Antibody recognition of a Ubiquitin Mut7-C domain-containing protein

The target is a Ubiquitin Mut7-C domain-containing protein from Desulfosarcina ovata, and the sequence used may represent a single domain. Its site consists of several strands and their neighboring loops, with hydrophobic, polar and charged side chains.

Target sequence: MKIRVRLYGTLGNDIPDHDRRTGKRVALPDGSKVSDLIAHLSIPPGKIGIITVDGNLAKAFDTLFEGNYVCMYHPIAGG

Starting antibody Fv, heavy and light chains: VH: EVQLVESGGVLVKPGGSLKLSCAASGFNLDNYFISWVRQTPEKRLEWVATIVVGVDWIYYTDDVKGRFTVSRDNARNNLFLQMSHLRSEDTGIYYCSRIDLQFRTAFWGRGTTLTVSS VL: DIQMTQSPTSLSVSVGETVTITCRISENDYSEVAWYQQKEGKSPQLLVYAVDELADGVPSRFSGSGSGTQYSLKINSLQSEDFGNYYCQHLEEMPWTFGGGTKVEIK

Numbering is sequential along each chain. All structures and all gains or losses in binding come from computation, and none has been checked by experiment. Each step edits the parent, the best design so far, and is compared with it.

Step 1. Heavy-chain W57Y with light-chain M94L is disfavored by the calculation. In CDR-H2, the tryptophan lies against target G49, I50 and P75, whereas tyrosine reaches only the first two. The CDR-L3 leucine makes firmer contact with target I76, but heavy-chain F33 loses target Y73. The smaller ring may cover this surface less well, although the two edits cannot be separated.

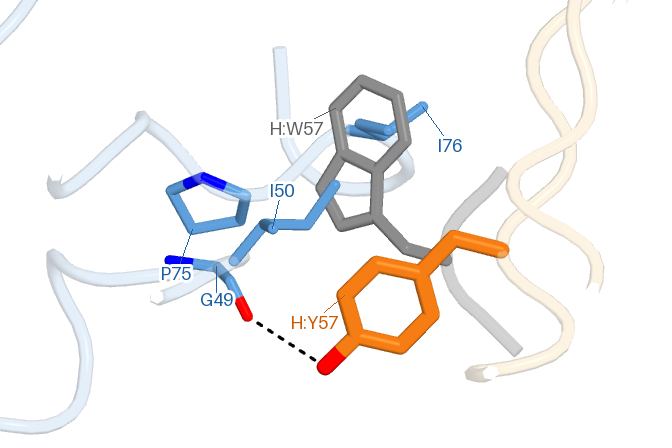
Heavy-chain W57Y beside target G49, I50, P75 and I76, with the old side chain gray, the new one orange and target residues blue. Dashes in these pictures mark polar contacts in a single prediction; the text follows the consensus of the predictions, so the two can differ.

Step 2. Heavy-chain W57T alone is predicted to destabilize the complex severely, and the antibody can no longer be placed reliably. Threonine is probably too short to span target G49, I50 and P75 as the indole does. The starting design remains the parent.

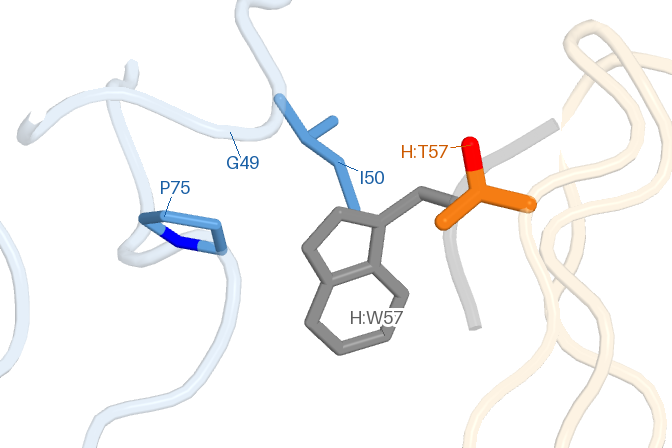
Heavy-chain W57T with target G49, I50 and P75.

Step 3. Heavy-chain L101V with light-chain P95R is strongly disfavored by the calculation, which finds no dependable binding mode. The parent's CDR-H3 leucine rests on target T52 and L57, and its backbone hydrogen-bonds to target Y73. Valine may fall short of this patch. The proline has no stable target contact, but replacing it could reshape CDR-L3, so either edit may be responsible.

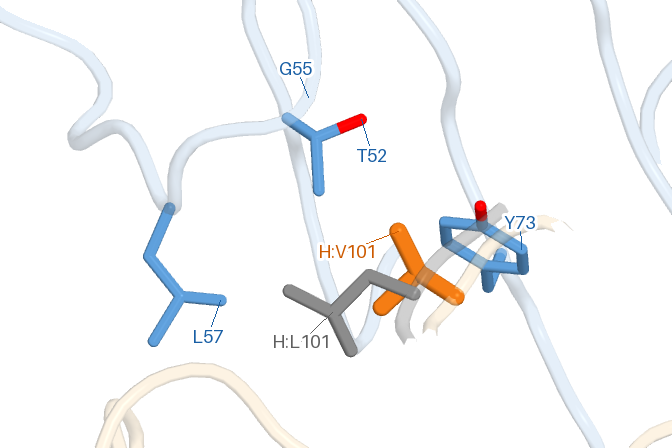
Heavy-chain L101V, laid onto the parent's pose, near target T52, L57 and Y73.

Step 4. Heavy-chain D56M with light-chain S31V is predicted to stabilize the complex. In CDR-L1, the serine hydrogen-bonds to target R6 and lies against R21, while valine only grazes R20. Neither residue at heavy-chain position 56 engages the target consistently. The contacts do not explain the gain, and both edits pass into the new parent.

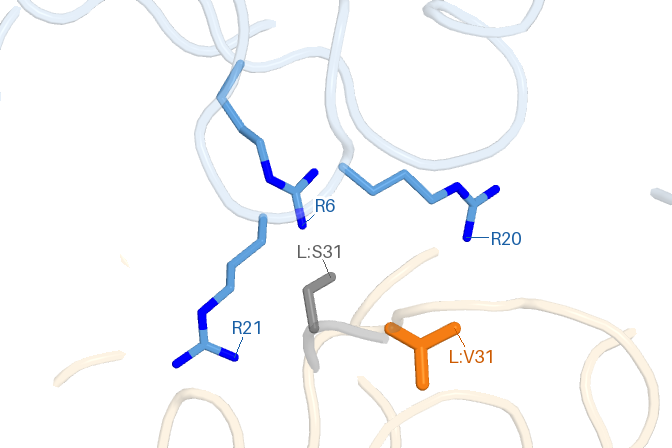
Light-chain S31V among target R6, R20 and R21.

Step 5. Heavy-chain N31D is predicted to be harmful. The CDR-H1 asparagine sits against target L57, and aspartate keeps only a faint contact. The two are alike in size, so the cost may come from placing a charge, which prefers water, beside a leucine.

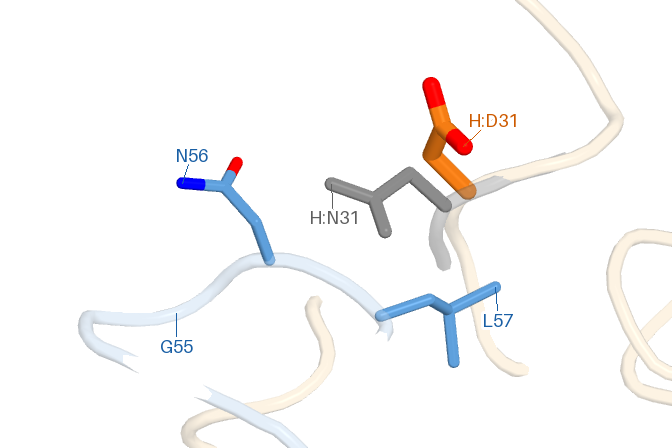
Heavy-chain N31D next to target G55, N56 and L57.

Step 6. The calculation favors light-chain E32P/L91N. In CDR-L1, proline gives up the glutamate's salt bridge to target R6 and its contact with Y8, retaining a slight touch on R6. In CDR-L3, asparagine brushes target Y8, where leucine had no lasting contact. Light-chain E27 gains a salt bridge to target R20, suggesting that the loops settle differently. Neither edit can be credited alone, and both are carried forward.

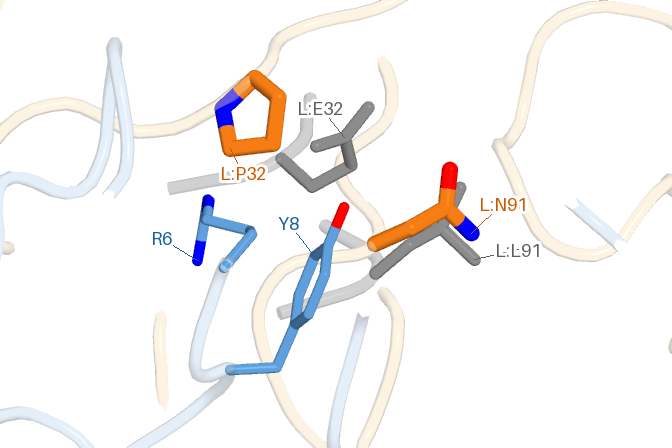
Light-chain E32P/L91N with target R6 and Y8.

Step 7. Heavy-chain F103E with light-chain E92D is predicted to be very harmful, leaving the docking uncertain. In the parent, the CDR-H3 phenylalanine contacts target Y8 and Y73. The CDR-L3 glutamate forms salt bridges to target R6 and R20 and hydrogen bonds to the G9 backbone. A charge is probably a poor substitute for a ring against tyrosines, and the shorter aspartate may not reach both arginines.

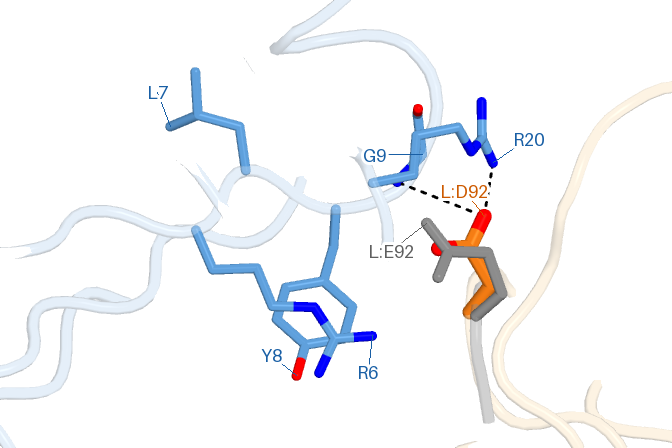
Light-chain E92D near target R6, G9 and R20.

Step 8. For heavy-chain M56F/L101D, the prediction is a large destabilization, with no trustworthy pose. The CDR-H2 methionine makes only marginal contact with target I76, whereas the leucine covers target T52 and L57. A carboxylate on that patch is the likelier cause, though this pair alone cannot show it.

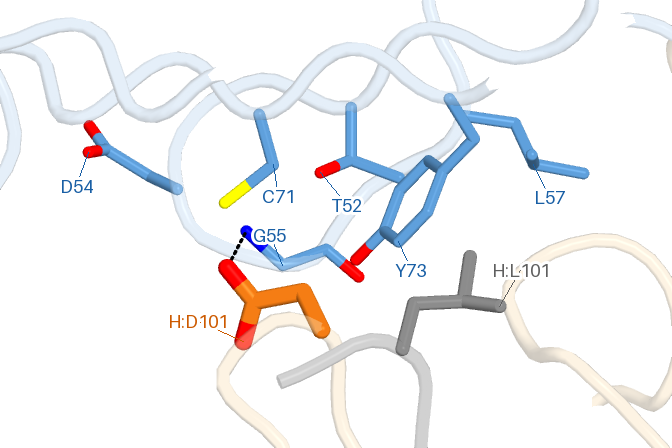
Heavy-chain L101D with target T52, L57 and Y73.

Step 9. Heavy-chain L101D by itself is strongly disfavored by the calculation. The antibody shifts, losing this position's contacts with target T52 and L57 and its backbone hydrogen bond to Y73. The aspartate merely skims target G55. This edit is thus enough for a large predicted loss, plausibly because a charge is costly to bury here.

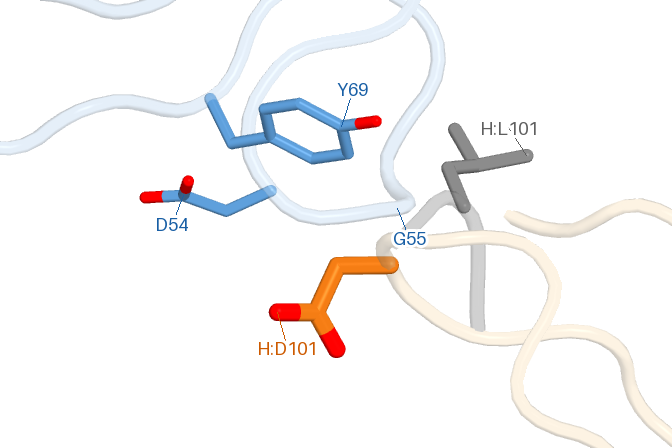
Heavy-chain L101D near target D54, G55 and Y69, with the parent laid onto the new pose.

Step 10. Heavy-chain F103H is predicted to destabilize the complex. Histidine holds neither of the phenylalanine's partners, target Y8 and Y73, and heavy-chain F33 also loses Y73. Hydrogen bonds from CDR-H1 to target N56 and L57 rearrange without making up the loss. Aromaticity alone seems insufficient when the ring is smaller and more polar.

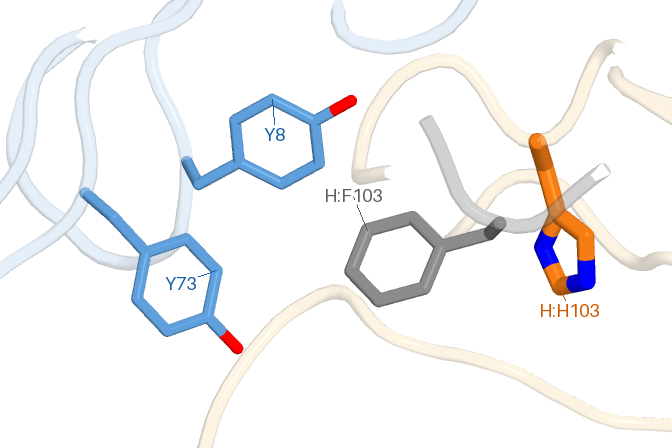
Heavy-chain F103H facing target Y8 and Y73.

Step 11. Light-chain E93V, in CDR-L3, is predicted to be very harmful. Valine actually contacts target G9 more fully than glutamate does, but interactions disappear elsewhere. Light-chain E27 loses its salt bridge to target R20, and heavy-chain N31 and W57 lose hydrogen bonds to the backbone of target L57 and H74, respectively. The acid may help indirectly, through loop shape or attraction to the target's arginines.

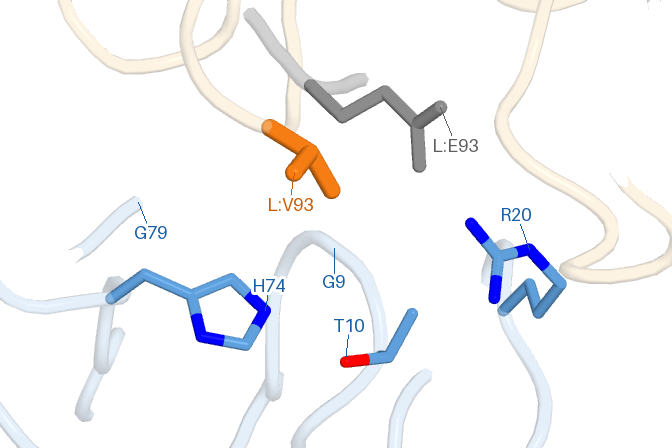
Light-chain E93V with target G9, T10 and R20.

Step 12. Heavy-chain L101F is favored by the calculation. Phenylalanine preserves the contacts with target T52 and L57 and the backbone hydrogen bond to Y73, while neighboring heavy-chain Q102 moves from target G55 to Y69. The broader nonpolar side chain probably covers the same patch more completely. This variant becomes the parent.

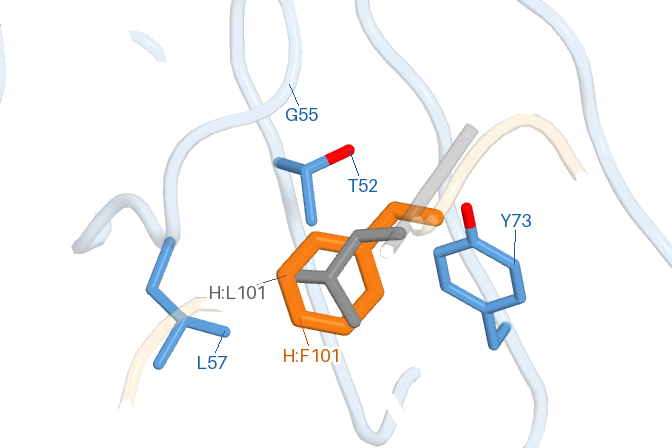
Heavy-chain L101F against target T52, L57 and Y73.

Step 13. Heavy-chain F101N with light-chain E92D is predicted to destabilize the complex greatly, and no reliable placement emerges. A small amide replaces the ring on target T52 and L57, and the acid linking target R6 and R20 is shortened. Poor nonpolar coverage would fit the other results at position 101, but the share due to E92D is unknown.

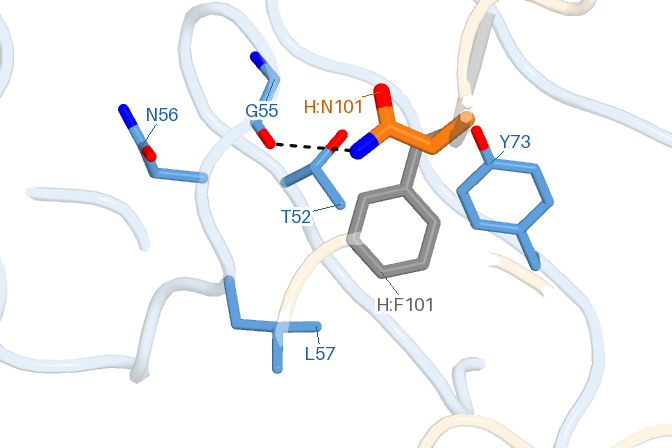
Heavy-chain F101N near target T52, L57 and Y73.

Step 14. The calculation strongly disfavors heavy-chain F33L with light-chain Y30F. In CDR-H1, leucine fails to maintain the ring's contacts with target I50 and Y73, and heavy-chain V55 loses target L57. In CDR-L1, phenylalanine keeps the tyrosine's contacts with target R20 and R21, including the backbone hydrogen bond to R20. This points to F33L without proving it.

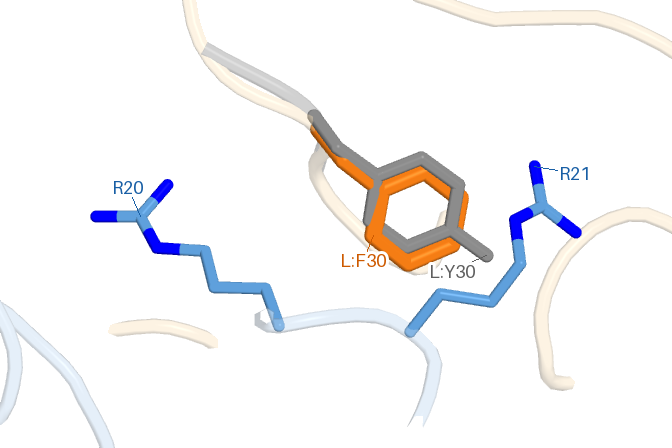
Light-chain Y30F alongside target R20 and R21.

Step 15. Heavy-chain G54L with light-chain E93D is predicted to be harmless, with no clear gain. The CDR-H2 leucine contacts target L57 more fully than glycine does, but heavy-chain V55 loses that same partner, so one contact may simply replace another. Aspartate settles against target G9 while keeping the charge that valine removed in step 11. The parent is retained.

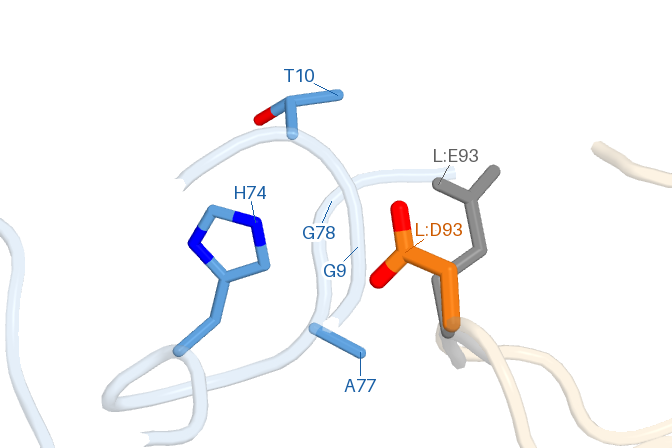
Light-chain E93D beside target G9 and T10.

Step 16. Heavy-chain N31V is disfavored by the calculation. In this parent, the asparagine lies against target N56 and hydrogen-bonds to it and to the L57 backbone. Valine has no polar side-chain group and makes no persistent contact. Together with step 5, this suggests a preference for a neutral amide, which can both donate and accept hydrogen bonds.

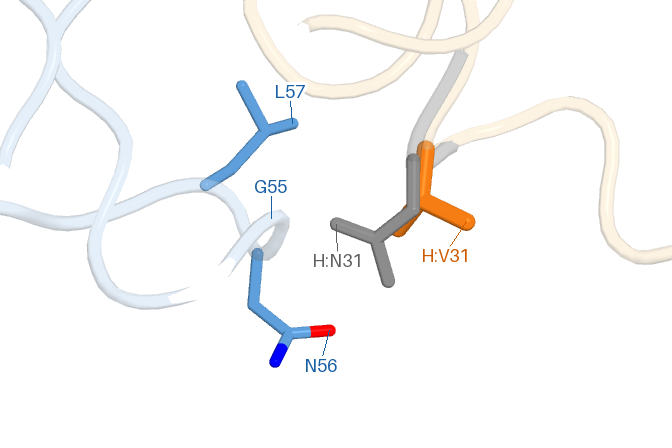
Heavy-chain N31V near target N56 and L57.

Step 17. Heavy-chain G54D/F103L is predicted to be very harmful, and the model gives no convincing arrangement of the complex. Aspartate brings a charge to a position that grazes target L57, while leucine removes the ring that meets target Y8 and Y73. The latter fits the earlier losses at position 103, although either edit could contribute.

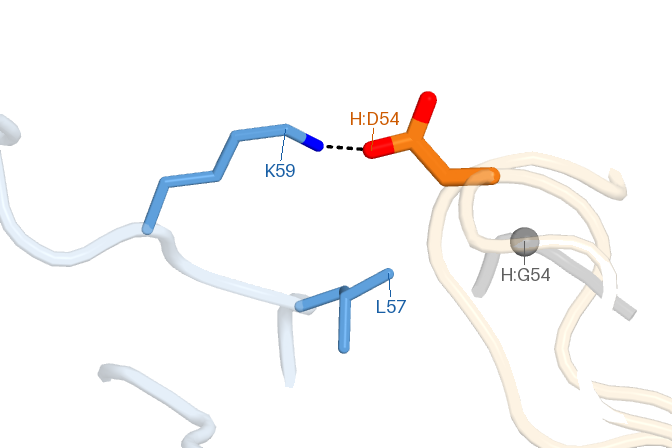
Heavy-chain G54D with target L57 and K59.

Step 18. Heavy-chain F101L/Q102D is predicted to destabilize the complex. Leucine keeps the same target partners as phenylalanine, but aspartate contacts target G55 where glutamine reached Y69, and heavy-chain N31 loses some contact with target N56. Undoing step 12 may account for the loss, so the aspartate's own effect is unresolved.

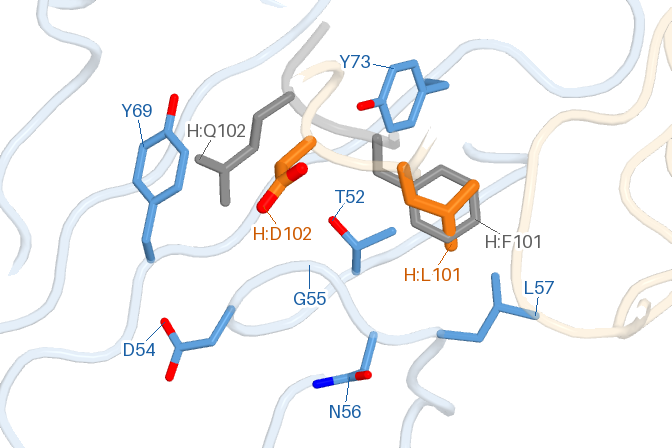
Heavy-chain F101L/Q102D with target T52, G55, L57, Y69 and Y73.

The best design is the one from step 12, combining heavy-chain D56M/L101F with light-chain S31V/E32P/L91N. The calculation strongly favors it over the start and models its interface with confidence.

Final sequence: VH: EVQLVESGGVLVKPGGSLKLSCAASGFNLDNYFISWVRQTPEKRLEWVATIVVGVMWIYYTDDVKGRFTVSRDNARNNLFLQMSHLRSEDTGIYYCSRIDFQFRTAFWGRGTTLTVSS VL: DIQMTQSPTSLSVSVGETVTITCRISENDYVPVAWYQQKEGKSPQLLVYAVDELADGVPSRFSGSGSGTQYSLKINSLQSEDFGNYYCQHNEEMPWTFGGGTKVEIK

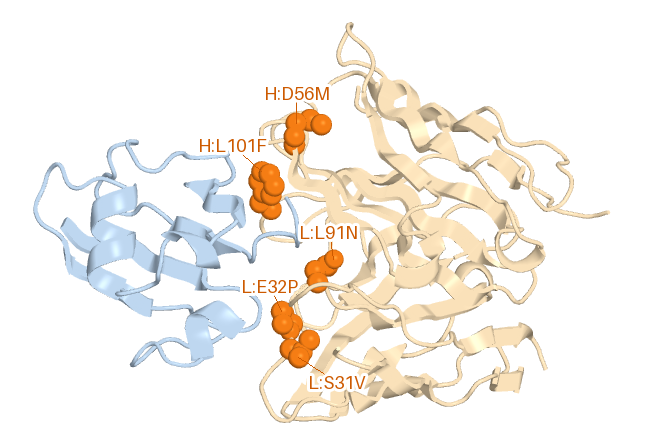
The final complex, with the target pale blue, the antibody pale orange and side chains that differ from the start shown as orange spheres.

Against this target, the predictions favor large aromatic side chains on the heavy chain: F101 over target T52 and L57, F103 against Y8 and Y73, and W57 on I50 and I76, with a hydrogen bond to the H74 backbone. Heavy-chain F33, on target I50 and Y73, probably belongs with them. Beside target N56 and L57, the predictions favor the neutral amide of heavy-chain N31.

The light chain supplies the complement to the target's arginines. In the model, its E27 and D29 pair with target R20, its Y30 lies along R20 and R21, and its E92 links R6, R20 and the G9 backbone. An acid also appears preferable at light-chain position 93, despite little direct contact.

The predictions argue against smaller or more polar replacements for the heavy-chain aromatics, against aspartate at heavy-chain position 31 or 101, and against valine at heavy-chain position 31 or light-chain position 93. Shortening light-chain E92 is suspect, though never tested alone. Not every salt bridge needs preserving, since the one from light-chain E32 to target R6 is lost in a step that the calculation favors.